Substitutions in a minibinder against a DUF2493 domain-containing protein

The target is a DUF2493 domain-containing protein from Bacillota.

Target sequence: MKIAIVGSRNINVDNIEKYLPENITEIISGGAKGVDTCAKKYALEKNIKFKEFIPQYNHYRKYAPLKRNIDIIEYSDKILIFWDGKSRGTKFVIEECKKRNADFIVYIK

Starting binder sequence: QDYRAELYIPSPKYGRELPVKITFINGEAKVFLYLRGKPIELKIPYNKDMSFMDFIEQVVKKVKEMD

Computed backbone of the complex, before any changes:
């Protein structure tokens, strides 16, 4: 299972393994601070395959964050979203997941 | 046409995150809060003209008010 782990820049997710299913083949994130960095560190620490989608501003300009979010959602089997209830970037990820009927979970922090 | 959403909302009263499952069927939404595996239906107004995120925010508010 390819699992995306994304969320607000001000959240530090302790004990990421408690949220993960047993059959993980790859962890995906968006390269931001906070949740995304926690996911990267966990994948490296556990020697789990890791893929990072970075906004390509040179190609997509103002659409780069949206395109990055779509790429994450389309590549991943399931998306774990950690949201402080405020951040607009994470709110946009949740909205895009719903629009695309993705398999996602929102953890309010 | 059915949508499902799953949230975990912190509860200081119970010292844990509470699962909340939302099912959108035929323009309606049913919201279930799980306490120790038992579903409790929450009556939260929904209509198709409401934004998805506005509804999610109402669900979070309702659960926190019960705490």
């Amino acid at each position: 299972m390819k699992i995306a782990i994304v969320g607000s820049r001000n959240i530090n997710v302790d004990n990421i393994e408690k949220y993960l299913p047993e059959n993980i083949t790859e962890i995906i994130s968006g390269g931001a601070k906070g949740v995304d960095t926690c996911a990267k560190k966990y994948a490296l620490e556990k020697n789990i395959k890791f893929k990072e989608f970075i906004p390509q501003y040179n190609h997509y300009r103002k659409y780069a964050p949206l395109k990055r979010n779509i790429d994450i959602i389309e590549y991943s089997d399931k998306i774990l979203i950690f949201w402080d209830g405020k951040s607009r970037g994470t709110k946009f990820v949740i909205e895009e997941c719903k629009k695309r009927n993705a398999d996602f979970i929102v953890y309010i922090k | 046409q059915d949508y499902r959403a799953e949230l975990y909302i912190p509860s200081p009263k119970y010292g844990r995150e509470l699962p909340v499952k939302i099912t959108f069927i035929n323009g309606e939404a049913k919201v279930f809060l799980y306490l120790r595996g038992k579903p409790i239906e929450l009556k939260i107004p929904y209509n198709k003209d409401m934004s998805f995120m506005d509804f999610i925010e109402q669900v979070v508010k309702k659960v926190k008010e019960m705490d």

All structures and binding effects here are model predictions, and experiments might show something different.

Step 1 makes Y8M+I9T in the binder's first strand. Tyr8 lies against target Ile105 and Tyr107 and forms backbone hydrogen bonds with Val106 and Ile108, while Ile9 touches target Ile108. The prediction for Y8M+I9T on the target: probable large impairment. No reliable bound arrangement emerges. Losing an aromatic ring and part of a hydrophobic side chain may undermine the strand pairing, though the two effects cannot be separated.

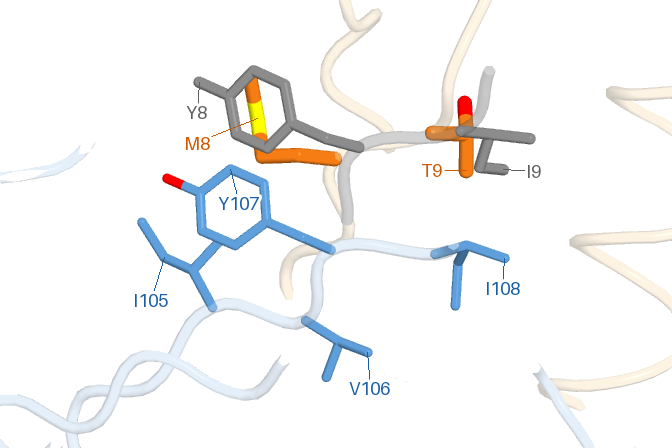
Y8M+I9T beside target Ile105 through Ile108, with old side chains gray, new ones orange and target residues blue. Only one of the repeated predictions is pictured each time, with dashes for its possible hydrogen bonds; the text goes by what most predictions agree on, which may be fewer bonds.

Step 2 makes P10V+E17I at binder loop positions. Pro10 rests on target Ile108, and Glu17 forms a salt bridge with target Lys109. The predicted affinity conferred by P10V+E17I trails far behind that of the running best, still the starting design. The binder cannot be placed with confidence. Isoleucine cannot keep the charge pair, and valine may reshape the loop.

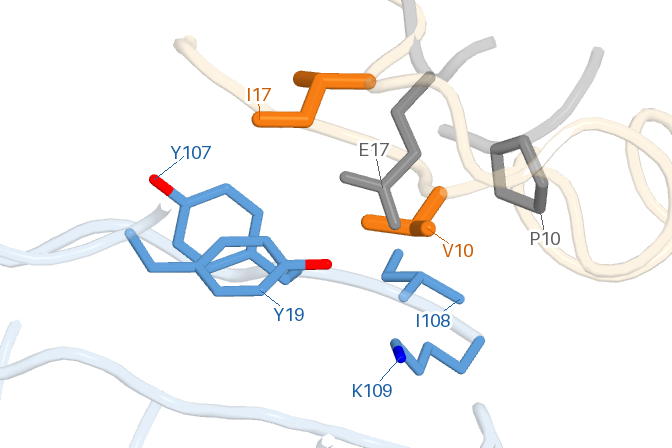
P10V+E17I near target Tyr19, Tyr107, Ile108 and Lys109.

Step 3 makes Y8F alone, removing the hydroxyl from the ring that lies on target Ile105 and Tyr107. The Y8F variant is predicted to leave this binder less able to bind the target. Phe8 keeps tyrosine's contacts, but binder Glu6 loses its packing against target Ile105. The contacts offer little further explanation.

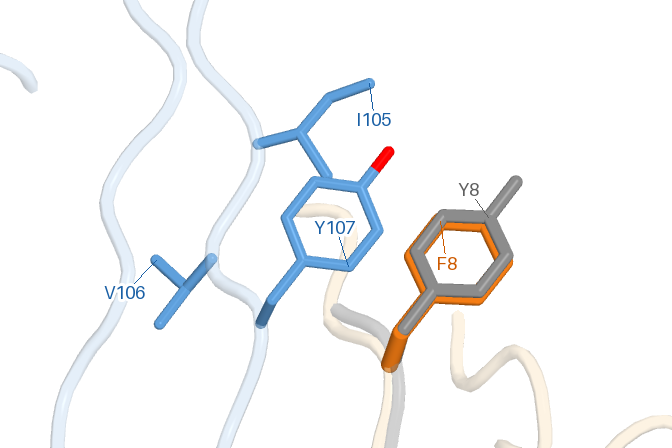
Y8F beside target Ile105, Val106 and Tyr107.

Step 4 makes A5V+Y8F in the first strand. Ala5 has no lasting target contact, and Tyr8 covers target Ile105 and Tyr107. In the model, the A5V+Y8F change seems to help, and it becomes the running best. Val5 now meets target Phe104, while Phe8 and Glu6 behave as in step 3. Since Y8F alone hurts, the gain points to valine, whose branched side chain suits a strand and reaches a ring that alanine misses.

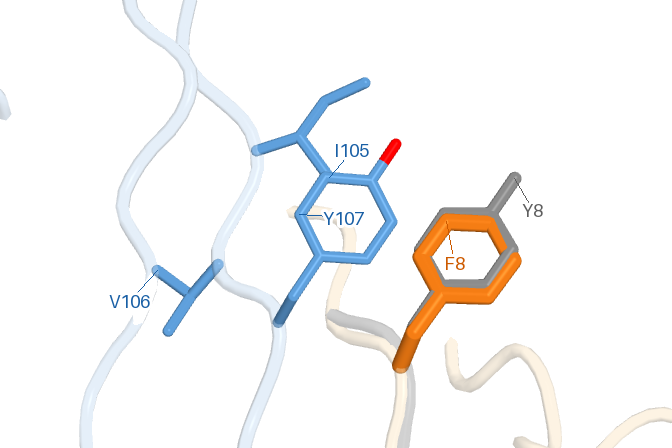
The Y8F part of A5V+Y8F, with target Ile105, Val106 and Tyr107.

Step 5 makes V5W+F52Y. Val5 touches target Phe104, and Phe52, in the binder's helix, leans on target Lys98. Our calculations indicate that V5W+F52Y strongly disfavors complex formation with the target. There is no dependable complex to inspect. Tryptophan may be too bulky, or the tyrosine hydroxyl may be poorly accommodated.

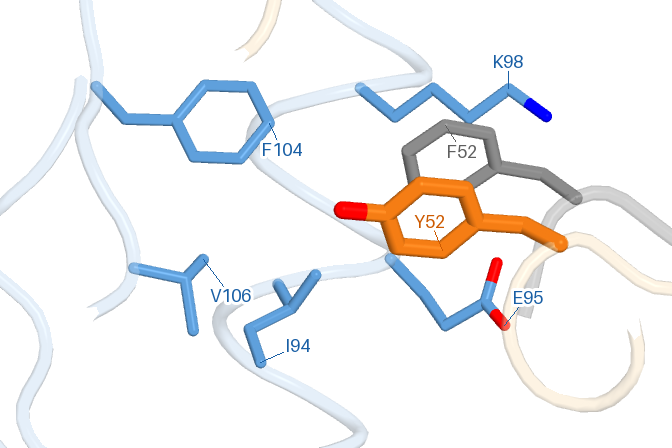
The F52Y part of V5W+F52Y, among target Ile94, Glu95, Lys98 and Phe104.

Step 6 makes E6I+P10L. Glu6, in the first strand, pairs its backbone with target Val106, and loop residue Pro10 touches target Ile108. E6I+P10L on the target, as modelled: probable severe impairment. Ile6 touches target Phe104 but loses the backbone bond, Leu10 only grazes target Ile108, and binder Glu57 leaves target Trp83. The strand pairing appears to loosen at both ends despite the added hydrophobic bulk.

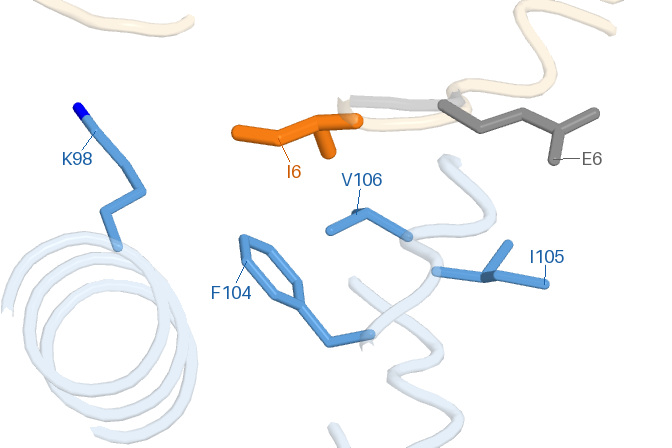
The E6I part of E6I+P10L, near target Lys98, Phe104, Ile105 and Val106.

Step 7 makes F8L+F52Y, altering the strand ring on target Ile105 and Tyr107 and the helix ring on target Lys98. The computed affinity conferred by F8L+F52Y falls far below that of the running best. The binder's placement is uncertain. F52Y is shared with step 5, but leucine's lack of a flat ring could matter as much.

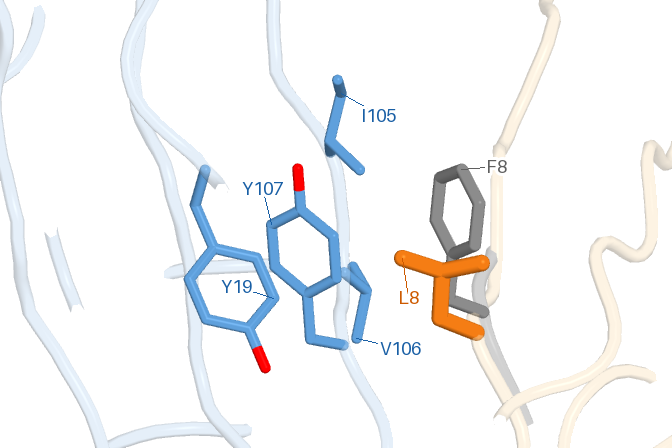
The F8L part of F8L+F52Y, near target Tyr19, Ile105 and Tyr107.

Step 8 makes F8M+F52K, replacing the same two rings, which contact target Ile105, Tyr107 and Lys98. The F8M+F52K variant is expected to leave this binder much less able to bind the target. No convincing complex forms. Flexible methionine may cover the target strand poorly, and the new lysine may repel target Lys98.

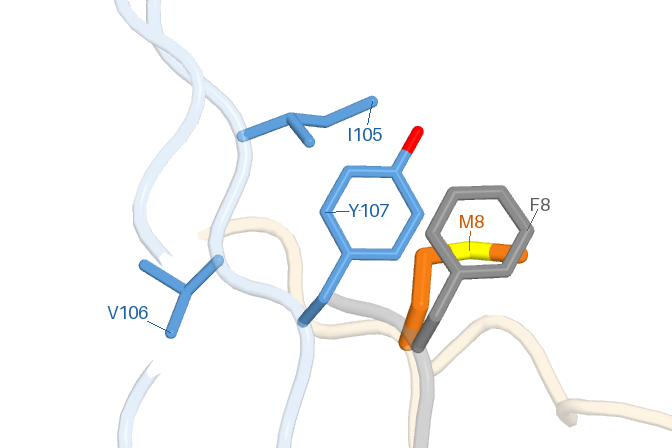
The F8M part of F8M+F52K, beside target Ile105, Val106 and Tyr107.

Step 9 makes V5A+E6A, trimming the strand residues that touch target Phe104 and pair with target Val106. The V5A+E6A change seems to hurt badly in the calculations, which settle on no trustworthy binding geometry. Alanine can still make backbone bonds, so lost side-chain packing or its weaker preference for strands is a likelier cause.

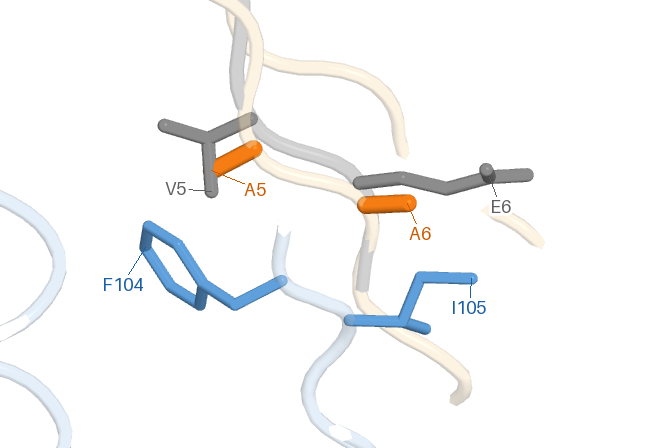
V5A+E6A beside target Phe104 and Ile105.

Step 10 makes K30R+M53I. Lys30, in the third strand, has no persistent target contact, while helix residue Met53 sits among target Trp83, Lys91, Ile94 and Glu95. Our calculations indicate that K30R+M53I favors complex formation with the target, and both substitutions carry forward. Arg30 stays out of the interface, and Ile53 keeps methionine's partners. Binder Tyr3, Phe24 and Phe52 gain contacts with target Ala102, Lys98 and Ile94, respectively, while binder Glu57 loses target Trp83. The stiffer isoleucine may seat the helix better, although its contribution is not isolated.

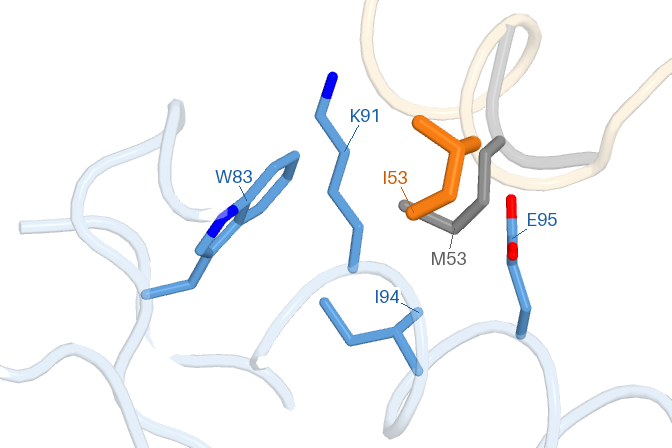
The M53I part of K30R+M53I, among target Trp83, Lys91, Ile94 and Glu95.

Step 11 makes V5A alone, shortening the strand side chain on target Phe104. The prediction for V5A on the target: probable large impairment. Ala5 scarcely reaches that ring, and binder Tyr3 loses its packing against target Ala102. Together with step 4, this suggests that valine's extra methyl groups hold down this end of the strand.

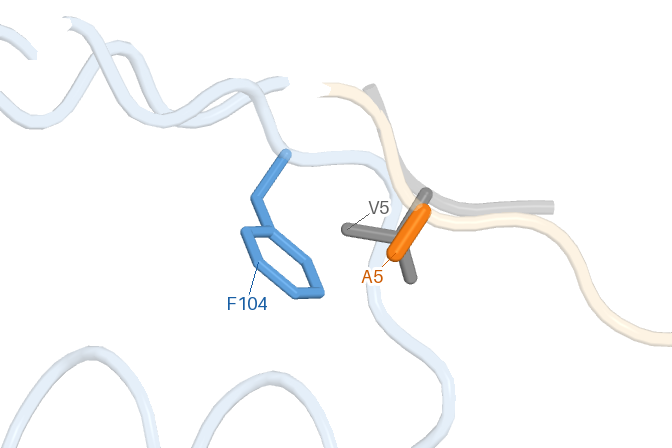
V5A beside target Phe104.

Step 12 makes F8Y, restoring the hydroxyl to the strand ring on target Ile105 and Tyr107. The predicted affinity conferred by F8Y roughly equals that of the running best, so Phe8 stays. Packing and backbone bonds are unchanged. Either ring appears to fit, and the contacts do not explain why tyrosine's advantage in step 3 is absent here.

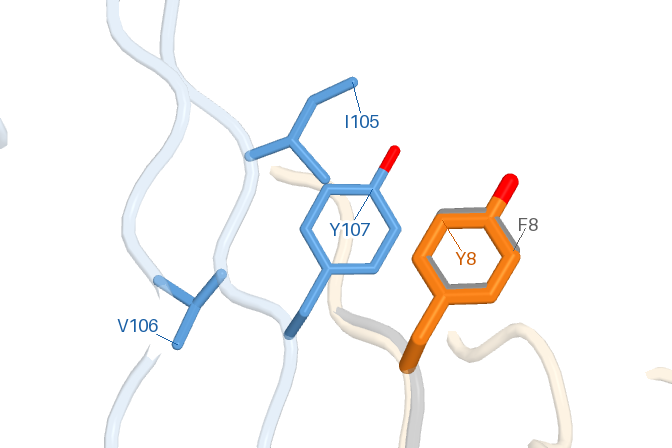
F8Y beside target Ile105, Val106 and Tyr107.

Step 13 makes Y3Q early in the first strand. Tyr3 touches target Lys98, Asn101 and Ala102 and hydrogen bonds to the Ala102 backbone. The Y3Q variant is predicted to leave this binder about as able to bind the target, and it is not kept. Gln3 touches and hydrogen bonds with target Lys98 and Asn101, and binder Pro10 picks up target Lys109. Polar contacts plausibly make up for the lost ring.

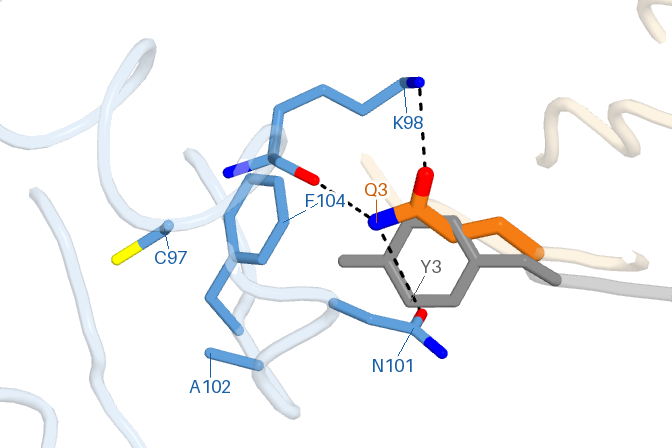
Y3Q near target Lys98, Asn101, Ala102 and Phe104.

Step 14 makes P10I+F24I. Loop residue Pro10 touches target Ile108, and Phe24, in the second strand, rests against target Lys98. In the model, the P10I+F24I change seems to hurt greatly. The binder finds no well-defined position. A branched side chain may fit the loop poorly, or the loss of the Phe24 ring may be costly.

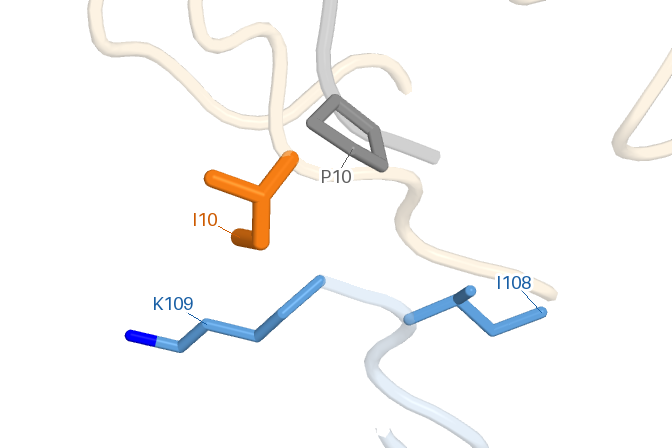
The P10I part of P10I+F24I, beside target Ile108 and Lys109.

Step 15 makes P10D alone, replacing the loop proline on target Ile108. Our calculations indicate that P10D favors complex formation with the target, and it joins the running best. Asp10 forms a backbone hydrogen bond with target Ile108 and touches Lys109. Binder Leu7 and Ile9 gain packing against target Ile108, and binder Glu17 gains a salt bridge to target Lys18, while Tyr3 lets go of target Asn101 and Ala102. Proline lacks a backbone NH, so replacing it may extend the strand pairing. Valine, leucine and isoleucine also have that NH, so aspartate's small, charged side chain may matter too, or their accompanying substitutions may have masked a benefit.

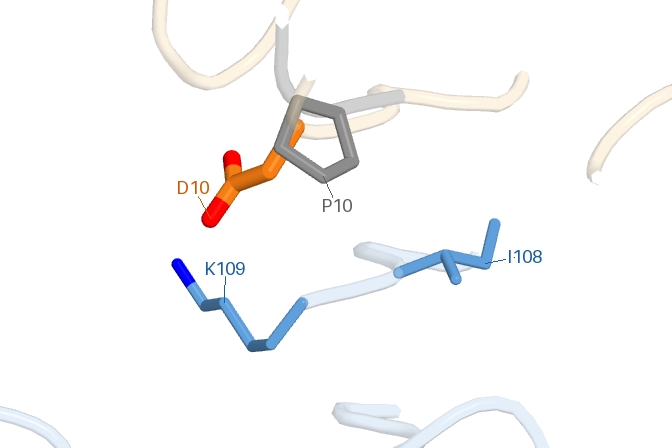
P10D beside target Ile108 and Lys109.

Step 16 makes E6V+F8I in the first strand. Glu6 pairs with target Val106, and Phe8 spans target Ile105 and Tyr107. E6V+F8I on the target, as computed: probable severe impairment. The backbone bonds survive, and Val6 touches target Ile105, but the Ile8 side chain reaches only Tyr107. Binder Leu7, Glu17 and Phe52 lose packing against target Ile108, Tyr107 and Phe104, respectively. Backbone pairing apparently needs well-fitted side chains around it.

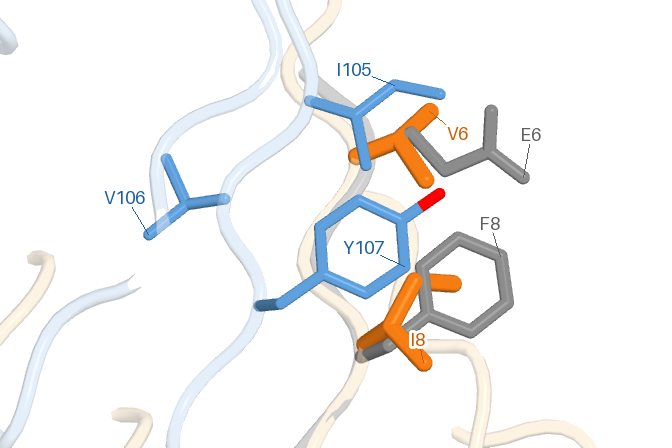
E6V+F8I beside target Ile105, Val106 and Tyr107.

Step 17 makes E6D+F52H. Strand residue Glu6 bonds to the backbone of target Val106, and helix residue Phe52 nestles among target Ile94, Lys98 and Phe104. The modelled affinity conferred by E6D+F52H trails that of the running best by a wide margin. Asp6 hardly meets target Val106, and His52 keeps only target Lys98, adding a hydrogen bond to it. New salt bridges link binder Asp10 and Asp54 to target Lys109 and Lys91, respectively, but seemingly cannot repay the lost backbone bond and hydrophobic packing.

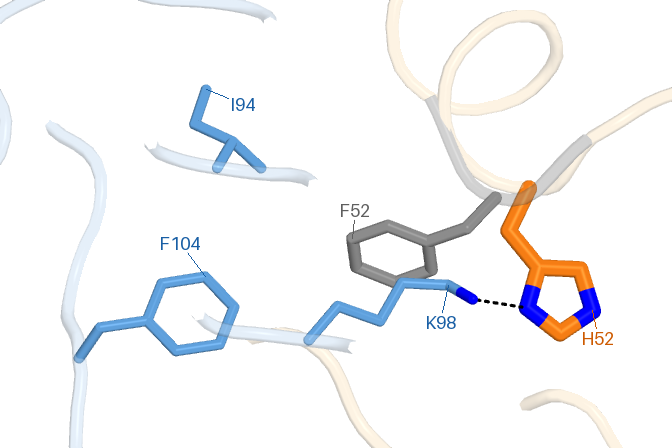
The F52H part of E6D+F52H, among target Ile94, Lys98 and Phe104.

Step 18 makes E6F+I53K. Glu6 pairs with target Val106, and helix residue Ile53 lies against target Lys91, Ile94 and Glu95. The E6F+I53K variant is expected to leave this binder far less able to bind the target. Its bound position is unresolved. Lysine may bury a charge near target Ile94 and Lys91, and phenylalanine may crowd the paired strands.

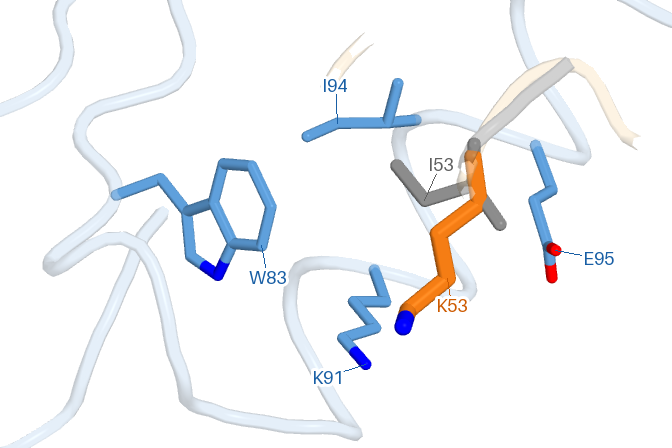
The I53K part of E6F+I53K, laid onto the earlier design's pose, with target Trp83, Lys91, Ile94 and Glu95.

Step 19 makes R4T+E28K in the first and third strands, where neither Arg4 nor Glu28 keeps contact with the target. The R4T+E28K change seems to do essentially nothing to predicted binding, and it is not kept. Neither new residue engages the target, which probably explains the tolerance.

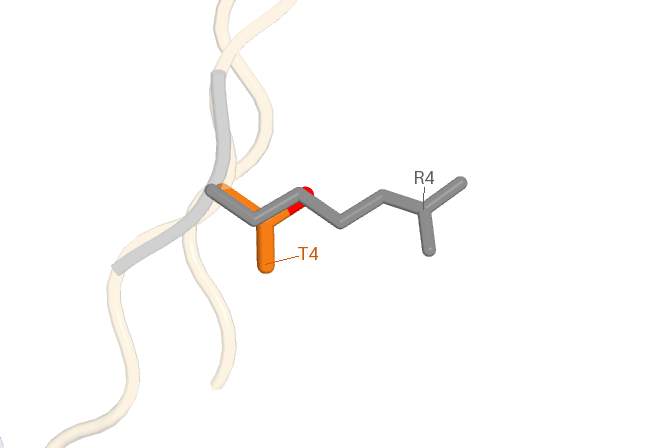
The R4T part of R4T+E28K, with no target residue near enough to draw.

The overall best is the design from step 15, carrying A5V+Y8F+P10D+K30R+M53I. It is predicted to bind far better than the starting design, with a confidently modelled interface.

Final binder sequence: QDYRVELFIDSPKYGRELPVKITFINGEARVFLYLRGKPIELKIPYNKDMSFIDFIEQVVKKVKEMD

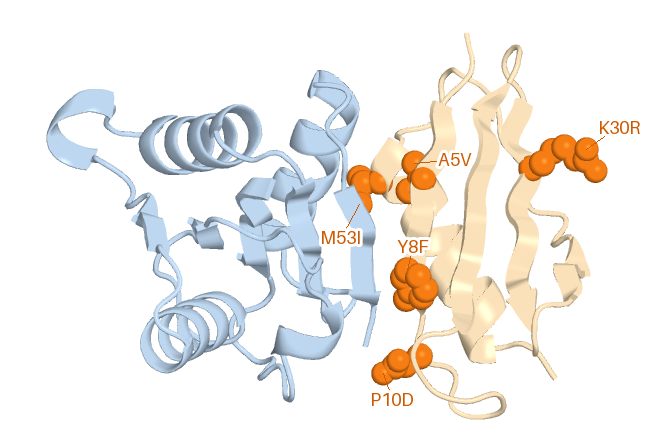
The final complex, with the target pale blue, the binder pale orange and side chains that differ from the start as orange spheres.

The predictions favor a binder strand that pairs with target Val106 and Ile108 through the backbones of positions 6, 8 and 10. Along it, they favor valine at 5 against target Phe104, phenylalanine or tyrosine at 8 across Ile105 and Tyr107, and aspartate at 10 beside Lys109. Binder Leu7 and Ile9 add hydrophobic cover over target Ile108, and acidic Glu17 pairs with target Lys18 and Lys109. In the helix, the favored residues are hydrophobic: Phe52 against target Ile94, Lys98 and Phe104, and Ile53 against target Lys91, Ile94 and Glu95. Binder positions 3, 4 and 28 tolerate the substitutions tried.

The clearest thing to avoid is shrinking binder Val5 to alanine. The predictions also disfavor designs that replace Glu6, remove the ring at 8, put tryptophan at 5 or branched hydrophobic residues at 10, or make 52 or 53 more polar. Those substitutions all come in pairs, so their individual costs remain uncertain.